Redesigning a minibinder for a DUF4178 protein

The target, a DUF4178 domain-containing protein from Actinomycetes (possibly a single domain of it): MPFRPPPGRAAPDPRLDPYRERAGALFDQGEQIGVVYLRIDTFWRQTGGHLWWRRWSEPSEQVQGYIEFNGGGFDDFYQDAGTMVAEIGDWGHGRFPYRGEALQVRWLDDEESRQVRVSTFGLDDLQA

The starting 63-residue minibinder: MLTEEEKAMYSLEFGLERLRWGRRNGMLDKFARRARKYVEKARRAVPDLADEHSAEVERIANA

Backbone model:
Amino acid sequence: MPFRPPPGRAAPDPRLDPYRERAGALFDQGEQIGVVYLRIDTFWRQTGGHLWWRRWSEPSEQVQGYIEFNGGGFDDFYQDAGTMVAEIGDWGHGRFPYRGEALQVRWLDDEESRQVRVSTFGLDDLQA
Amino acid sequence: MLTEEEKAMYSLEFGLERLRWGRRNGMLDKFARRARKYVEKARRAVPDLADEHSAEVERIANA
């Protein structure tokens, strides 16, 4: 469950539509090295207040990427959707920049993505 | 841009969600190891929340 004090959801950003509930196979120089799963959710930035009286921004979408490598390694990243314009362009061309590495990605179809979400990342019961 | 605290909180929530699923589906050890790594990663930025998550992780992992 992401940190989110107020109820509600951000207006969807249409640039993210190809990547909602989307998994991808990650490659390094033609060899698959892992999988990624993108989770897009509502984000509220604290703009002021105390722990008990927090003030919150208007909601925006956040991209959360979860990566499992074939050897069992695991990593993640998080970024406001509005700041990911360059990454979205790369993703649309099958590129996946990752910590300075120039990986490639093959985005999976809806059924394959559900399988990765459940079998690899265990998110079936987390339906929002 | 997310703060380090916000990133840590999302990682803790994700790790715990995965652990609960892993217990139900026979993958407890895999997801317990991951959840513990997220607790340690988060301890620097959100030590009290990481301690709370650690207690819940161990409760689930040892049940």
């Amino acid at each position: 469950m992401p940190f989110r004090p107020p109820p509600g959801r951000a207006a969807p950003d249409p640039r993210l539509d190809p990547y909602r509930e989307r998994a991808g196979a990650l490659f390094d120089q033609g060899e698959q090295i892992g999988v990624v799963y993108l989770r897009i959710d509502t984000f509220w930035r604290q703009t002021g207040g105390h722990l008990w009286w927090r003030r919150w921004s208007e909601p925006s979408e956040q991209v959360q990427g979860y990566i499992e490598f074939n050897g069992g390694g695991f990593d993640d990243f998080y970024q406001d959707a509005g700041t990911m314009v360059a990454e979205i362009g790369d993703w649309g061309h099958g590129r996946f920049p990752y910590r300075g590495e120039a990986l490639q990605v093959r985005w999976l179809d809806d059924e394959e993505s559900r399988q990765v979400r459940v079998s690899t990342f265990g998110l079936d019961d987390l339906q929002a | 841009m997310l703060t380090e605290e916000e990133k840590a909180m999302y990682s803790l929530e994700f790790g715990l969600e995965r652990l609960r699923w892993g217990r139900r589906n026979g993958m407890l050890d895999k997801f317990a190891r991951r959840a513990r790594k997220y607790v340690e990663k988060a301890r620097r930025a959100v030590p009290d929340l990481a301690d709370e998550h650690s207690a819940e992780v161990e409760r689930i992992a040892n049940a």

The site on the target spanned strands carrying Tyr66, Glu68, Phe74, Asp76 and Tyr78, and a helix and loop running from Val118 to Asp125. The binder met it with its N-terminal loop and first two helices. All structures and outcomes here were computed, not measured. Each mutant was built on and compared with the incumbent, the best design up to that point.

1. Glu17 to Arg reversed a charge in the binder's first helix, where the glutamate had a salt bridge with target Arg39. The mutant was a poorer predicted binder. It had no reliable pose, plausibly because an attractive pair had become two positive charges.

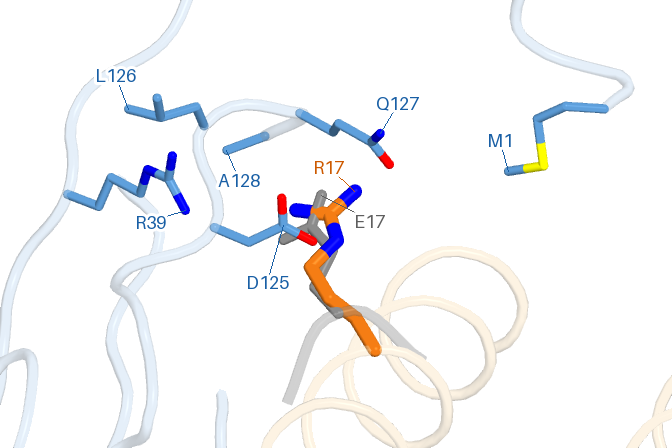
Glu17 to Arg near target Arg39 and Asp125, with the old side chain gray, the new one orange and target residues blue. These views use one predicted model apiece and draw its polar contacts as dashes; some don't hold up in repeat predictions, and the text doesn't count them.

2. Met1 to Leu came with Phe14 to Leu. The backbone of Met1 had hydrogen-bonded to target Arg45 and Asp80, while Phe14 lay against target Tyr66 and Leu123. The pair was computed to be unfavorable. Docking was uncertain, and neither mutation could be blamed separately.

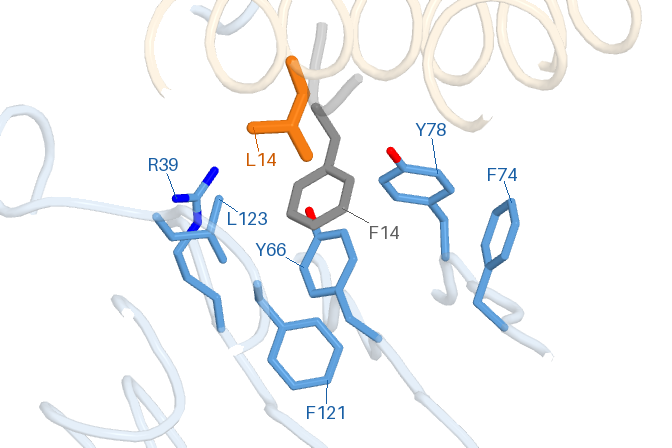
Phe14 to Leu among target Tyr66, Phe74, Tyr78 and Leu123.

3. This mutant combined Arg34 to His, Tyr38 to Asn, Lys41 to Ser and Glu52 to Val. On the target, Arg34 had touched Phe74 and paired with Glu68, Tyr38 had covered Phe74 and Asp76, and Lys41 had paired with Asp76; Glu52 had no lasting contact. The result was a better predicted binder and became the incumbent. His34 kept target Phe74, Asn38 hydrogen-bonded to target Asp76, and binder Lys37 gained a salt bridge to target Asp75. Ser41 and Val52 made no stable contacts. Shorter side chains may have let the second helix settle differently.

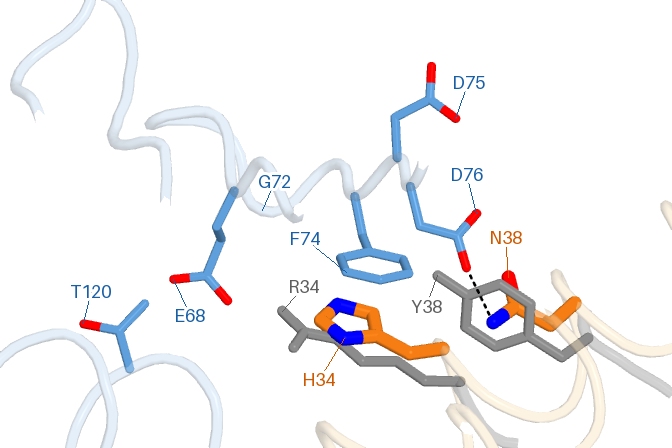
Arg34 to His and Tyr38 to Asn beside target Glu68, Phe74, Asp75 and Asp76.

4. Leu2 to Met, Tyr10 to Phe, Phe14 to Tyr and Glu17 to Phe came together. Leu2 and Tyr10 had rested on target Gln62 and Tyr78, Phe14 touched target Tyr66, Phe74 and Leu123, and Glu17 now sat near the similarly charged target Asp125. The mutant was expected to be a much weaker binder. No dependable pose emerged, although three of the swaps were chemically modest.

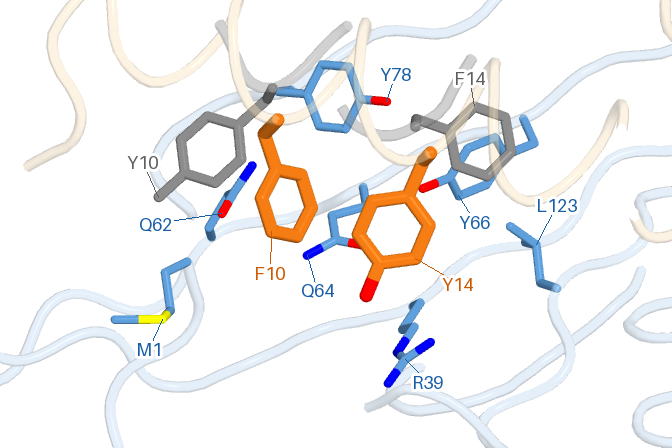
Phe14 to Tyr and Tyr10 to Phe near target Gln62, Tyr66, Tyr78 and Leu123.

5. Glu6 to Ser, Tyr10 to His, Arg24 to Ala and Phe31 to Ile spanned both helices. On the target, Glu6 had grazed Arg45, Tyr10 touched Gln62 and Tyr78, Arg24 paired with Asp124, and Phe31 lay on Phe121. The set was computed to be strongly unfavorable. Its placement was uncertain, perhaps because a salt bridge and two aromatic contacts were disturbed at once.

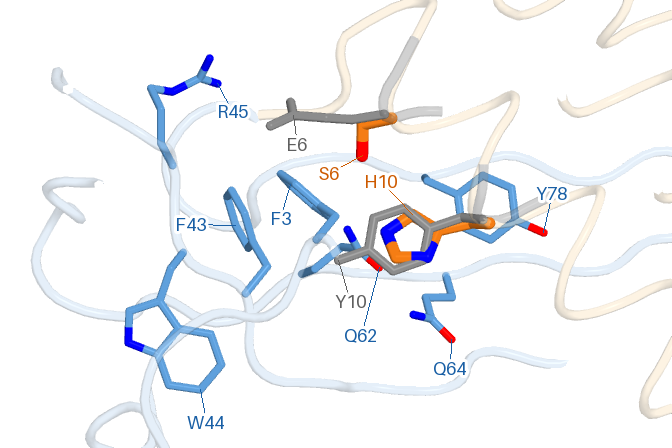
Tyr10 to His and Glu6 to Ser, overlaid on the incumbent's pose, near target Phe43, Arg45, Gln62 and Tyr78.

6. Leu2 to Thr, Ser11 to Asn, Glu17 to Pro and Phe31 to Trp were combined. Leu2 had touched target Gln62 and Tyr78, Ser11 hydrogen-bonded to target Asp76, Glu17 neighbored target Asp125, and Phe31 met target Phe121. This was a far poorer predicted binder, with no convincing pose. Proline tends to break helices, though any of the four could have contributed.

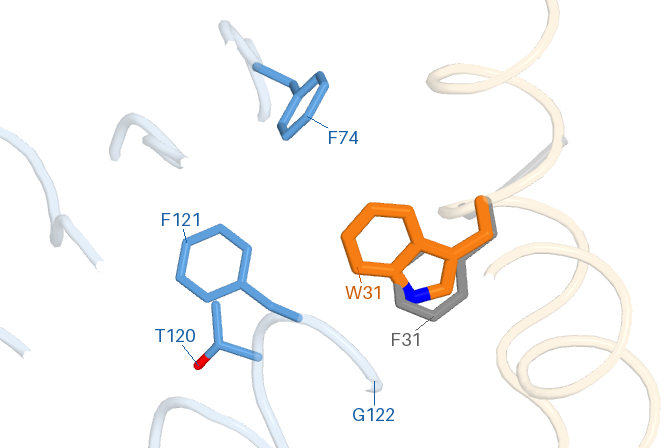
Phe31 to Trp, overlaid on the incumbent's pose, beside target Phe74 and Phe121.

7. Phe31 to Tyr added a hydroxyl to the ring lying against target Phe121. It was computed to be unfavorable. Tyr31 hydrogen-bonded to the backbone of target Thr120, but the ring packing was lost. Binder Phe14 and Lys37 gained contacts with target Asp76 and Phe74, respectively, yet these apparently did not repay the loss.

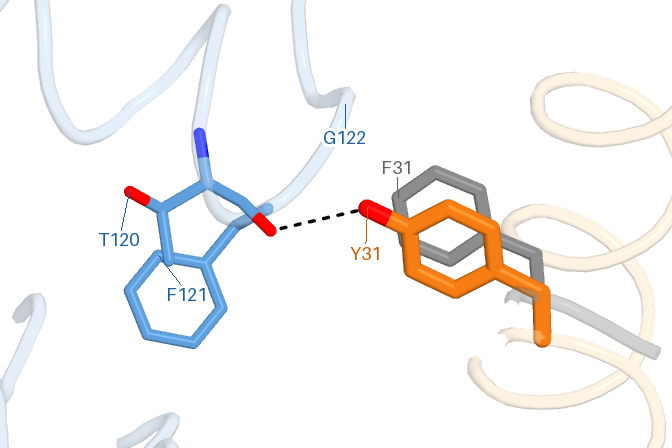
Phe31 to Tyr beside target Thr120, Phe121 and Gly122.

8. Glu17 to Asp shortened the acidic side chain near target Asp125. The mutant was expected to be a weaker binder. Asp17 had no persistent target contact, so the contacts did not explain the decline; aspartate's lower preference for helices might.

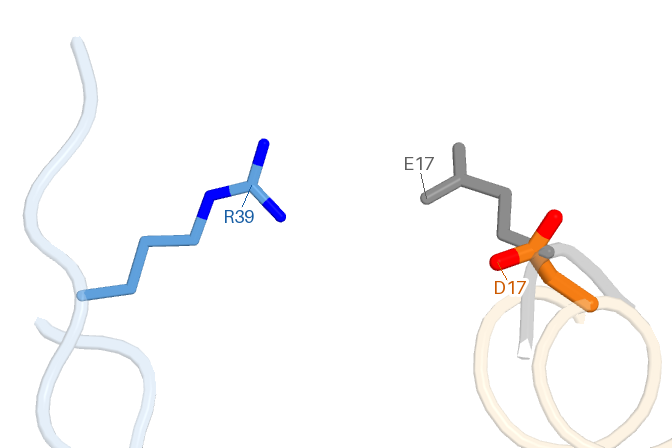
Glu17 to Asp with target Arg39.

9. Ser11 to Asp, Arg24 to Tyr, His34 to Trp and Lys37 to Val replaced the partners of target Asp76, Asp124, Phe74 and Asp75, respectively. Together they were computed to be highly unfavorable. The binder could not be placed reliably. Removing two salt bridges while setting an acid beside target Asp76 probably suited this acidic surface badly.

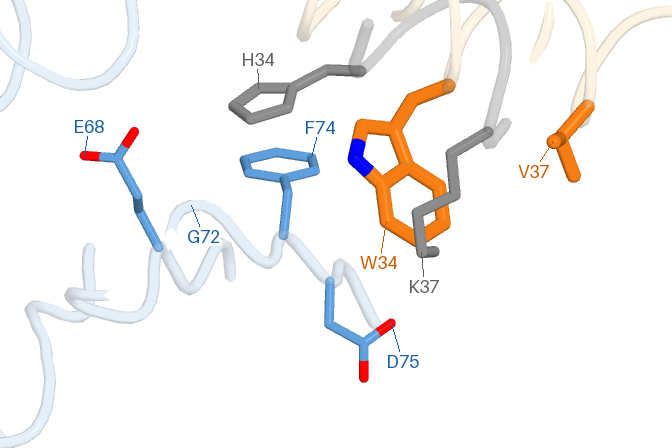
His34 to Trp and Lys37 to Val near target Glu68, Phe74 and Asp75.

10. Glu6 to Phe, Lys7 to Trp, Tyr10 to Leu and Ser11 to Asn all fell in the first helix. On the target, Glu6 had brushed Arg45, Lys7 skimmed Tyr78 and Gln79, Tyr10 touched Gln62 and Tyr78, and Ser11 bonded to Asp76. A much weaker binder was expected. The pose was unresolved, and two bulky new rings may have crowded the strands.

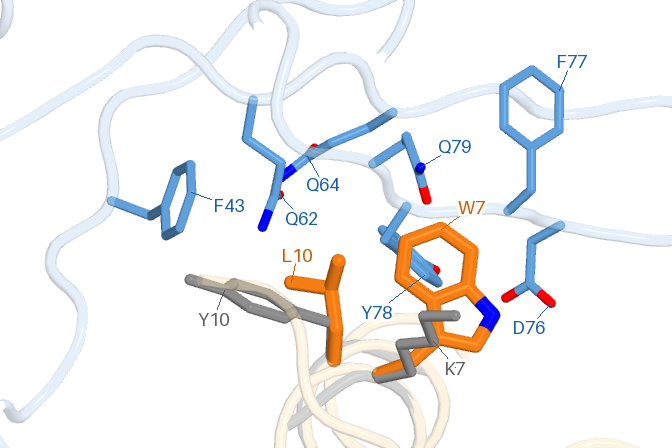
Tyr10 to Leu and Lys7 to Trp, overlaid on the incumbent's pose, near target Gln62, Tyr78 and Gln79.

11. Leu2 to Val accompanied Arg33 to Tyr. Leu2 had nestled against target Gln62 and Tyr78, whereas Arg33 only grazed target Gly72. The mutant was a much poorer predicted binder and lacked a trustworthy pose. Valine may have fitted less well than leucine, but the tyrosine could also have been responsible.

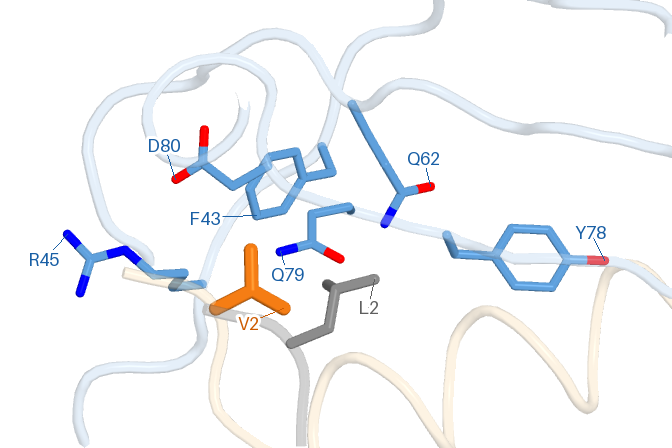
Leu2 to Val among target Phe43, Gln62, Tyr78 and Gln79.

12. Phe14 to Lys came with Trp21 to Tyr. Phe14 had touched target Tyr66, Phe74 and Leu123, and Trp21 lay on target Gly122. The pair was computed to be favorable, and both were carried forward. Tyr21 hydrogen-bonded to the backbone of target Val118 and packed against that residue, Gly122 and Asp124. Binder Arg33 and Lys37 gained hydrogen bonds to the target backbone, and binder Phe31 reached target Gly122. Lys14 sat near the positive target Arg39, making the tyrosine the likelier, though unproven, source of the gain.

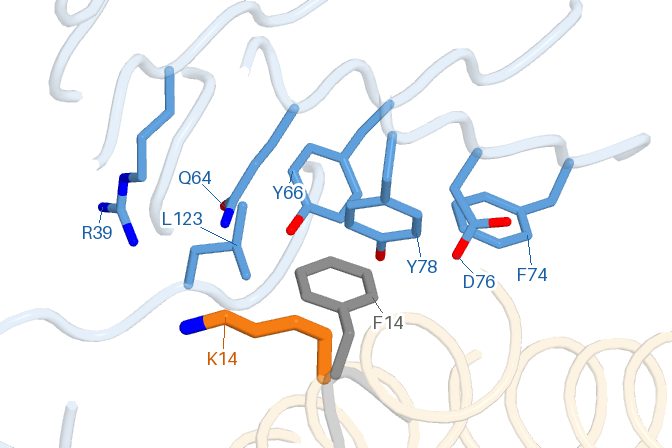
Phe14 to Lys among target Arg39, Tyr66, Phe74 and Leu123.

13. Glu17 to Arg was tried again, on an incumbent whose glutamate had no regular target contact. It gave a better predicted binder and was kept. Arg17 lightly touched target Asp125 and Ala128. Unlike in the first mutant, there was no salt bridge with target Arg39 to lose, and a positive charge probably suited the acidic loop.

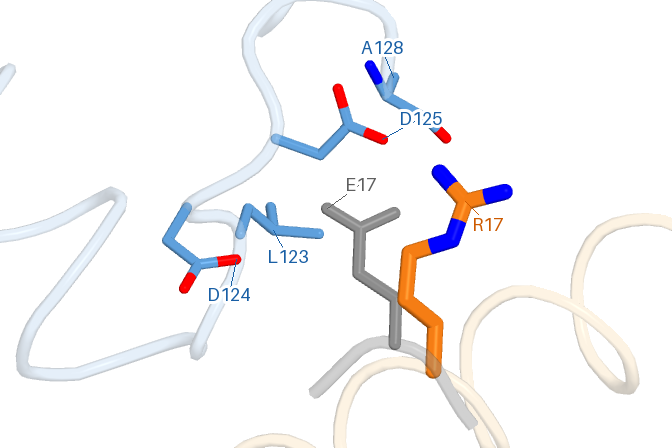
Glu17 to Arg near target Asp124, Asp125 and Ala128.

14. Leu2 to Glu was paired with Arg17 to Met. Leu2 had contacted target Phe43, Gln62, Tyr78 and Gln79, with a backbone hydrogen bond to Asp80, while Arg17 brushed target Asp125 and Ala128. The mutant was expected to bind far more weakly. No firm pose was found. A carboxylate likely fitted poorly between aromatic rings and an aspartate, and losing the arginine may have added to the cost.

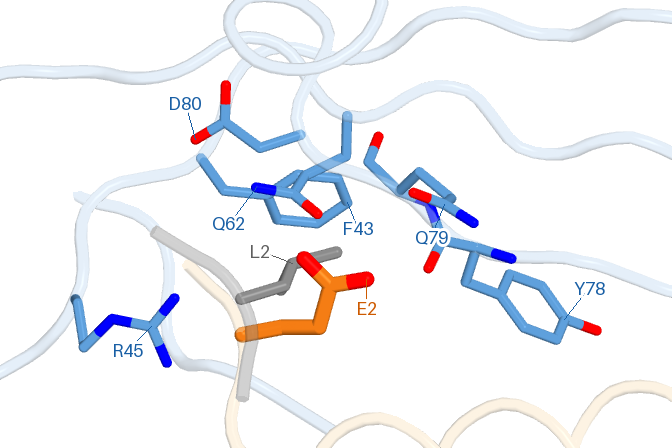
Leu2 to Glu among target Phe43, Gln62, Tyr78 and Asp80.

15. Phe31 to Ile, on its own, replaced the ring resting on target Phe121 and Gly122. It was computed to be strongly unfavorable, leaving the binding mode in doubt. Hydrophobicity alone was apparently insufficient here, since a branched side chain cannot reproduce a flat aromatic face.

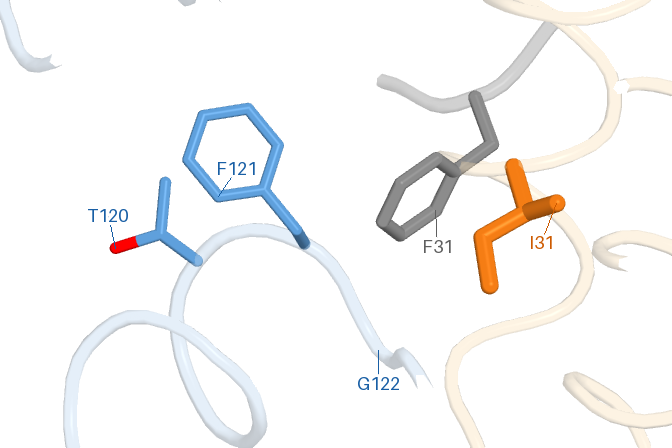
Phe31 to Ile beside target Thr120, Phe121 and Gly122.

16. Arg24 to Ala and Phe31 to Val removed a salt bridge with target Asp124 and the ring against target Phe121 and Gly122. The outcome was a far poorer predicted binder with no credible pose. Given the isoleucine result, valine could have accounted for this alone, so the value of Arg24 stayed unclear.

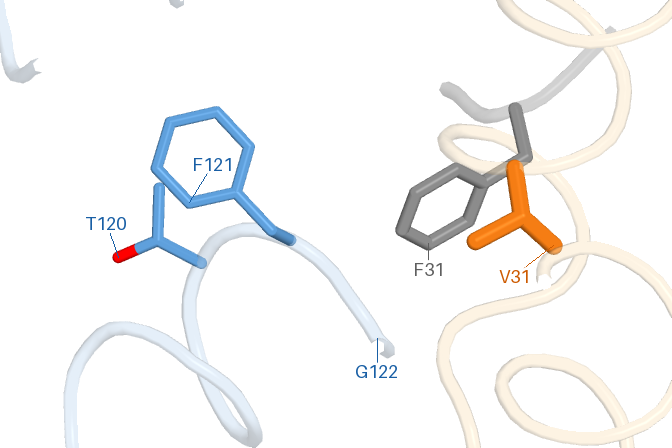
Phe31 to Val beside target Thr120, Phe121 and Gly122.

17. Lys14 to Phe came with His34 to Val. Lys14 had only skimmed target Gln64, Tyr66, Tyr78 and Ala128, and His34 lay on target Phe74. This mutant was expected to be a stronger binder and became the incumbent. Phe14 packed against target Tyr78 and Val34 retained target Phe74. Better nonpolar packing may have outweighed two losses: binder Arg18's contact with target Phe74, and binder Lys37's salt bridge with target Asp75.

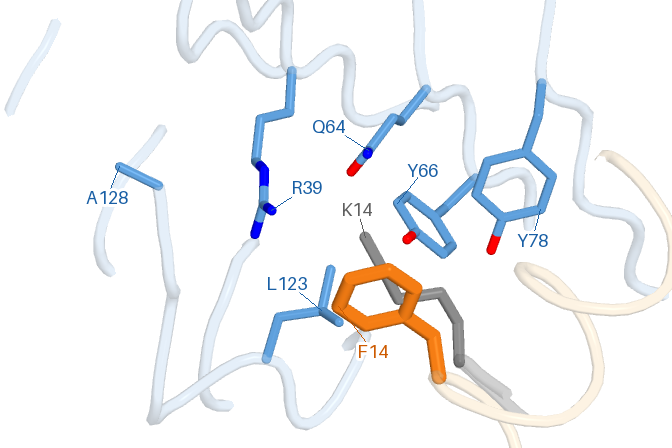
Lys14 to Phe among target Gln64, Tyr66, Tyr78 and Leu123.

18. Ser11 to Thr added a methyl group to the residue hydrogen-bonded to target Asp76. The mutation was computed to be unfavorable. Thr11 lost that bond and merely brushed target Tyr78, although binder Arg18 gained a salt bridge to target Asp76 and binder Phe31 reached target Gly122. The methyl probably hindered the hydroxyl's approach.

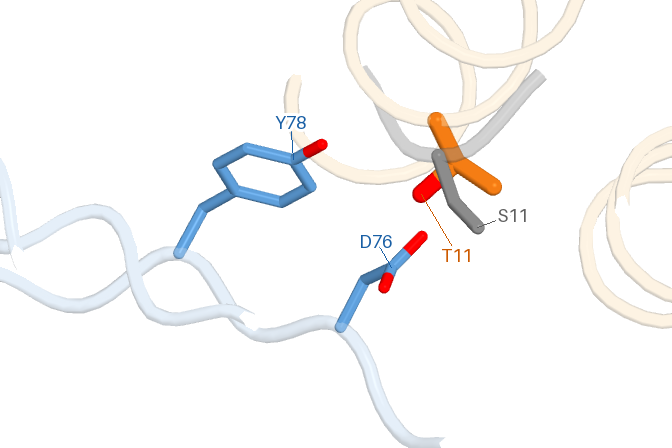
Ser11 to Thr beside target Asp76 and Tyr78.

19. Lys30 to Arg was combined with Phe31 to Asn. Lys30 had paired with target Glu68 and hydrogen-bonded to the backbone of target Thr120, while Phe31 leaned on target Phe121. The mutant was a much poorer predicted binder, and its docking was unreliable. Arginine preserved the charge, so the missing ring was the likelier cause.

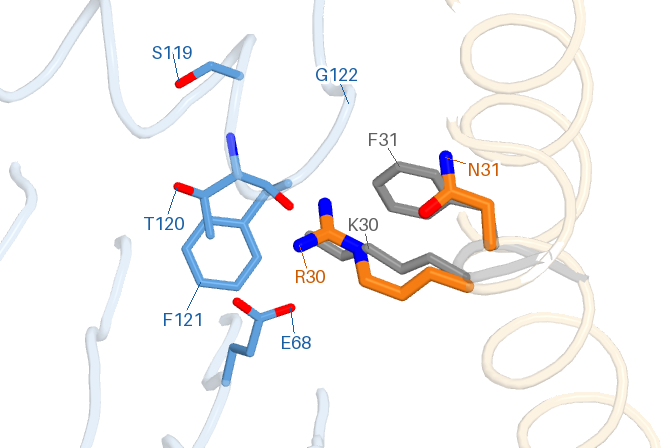
Lys30 to Arg and Phe31 to Asn, overlaid on the incumbent's pose, near target Glu68, Thr120 and Phe121.

The best design was mutant 17, a far better predicted binder than the start, with a confidently modelled interface. It carried Glu17 to Arg, Trp21 to Tyr, Arg34 to Val, Tyr38 to Asn, Lys41 to Ser and Glu52 to Val.

Its sequence: MLTEEEKAMYSLEFGLRRLRYGRRNGMLDKFARVARKNVESARRAVPDLADVHSAEVERIANA

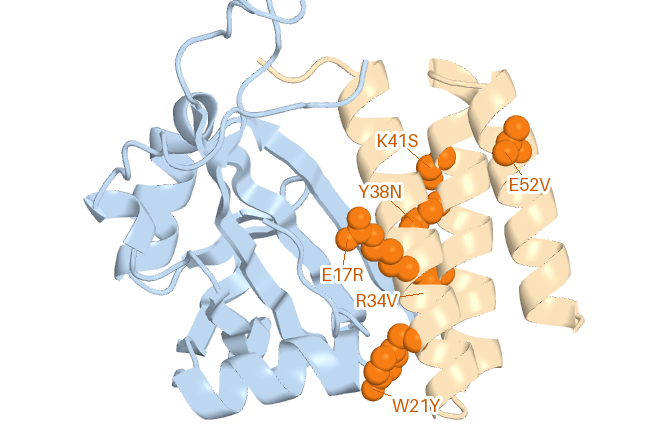
The final complex, with the target pale blue, the binder pale orange and side chains that differ from the start as orange spheres.

The predictions most clearly favored phenylalanine at binder position 31, against target Phe121, and serine at 11, hydrogen-bonded to target Asp76. Arginine at 17, which finally hydrogen-bonded to target Gln127, was favored once glutamate there no longer paired with target Arg39.

Evidence from combined mutations was less direct. It supported binder Leu2, Tyr10 and Phe14 around target Tyr78, though position 14 also tolerated lysine. It likewise supported binder Tyr21 reaching the backbone of target Val118, and a compact residue such as valine at binder position 34 over target Phe74. Binder Arg24 and Lys30 supplied positive partners for target Asp124 and Glu68, and binder Glu6 paired with target Arg45, but none was tested alone.

The predictions argued against branched or polar replacements for binder Phe31, even tyrosine, and against extra bulk at position 11 or aspartate at 17. Every mutant that altered binder Leu2, Tyr10 or Arg24 also fared much worse, so the predictions favored leaving those in place.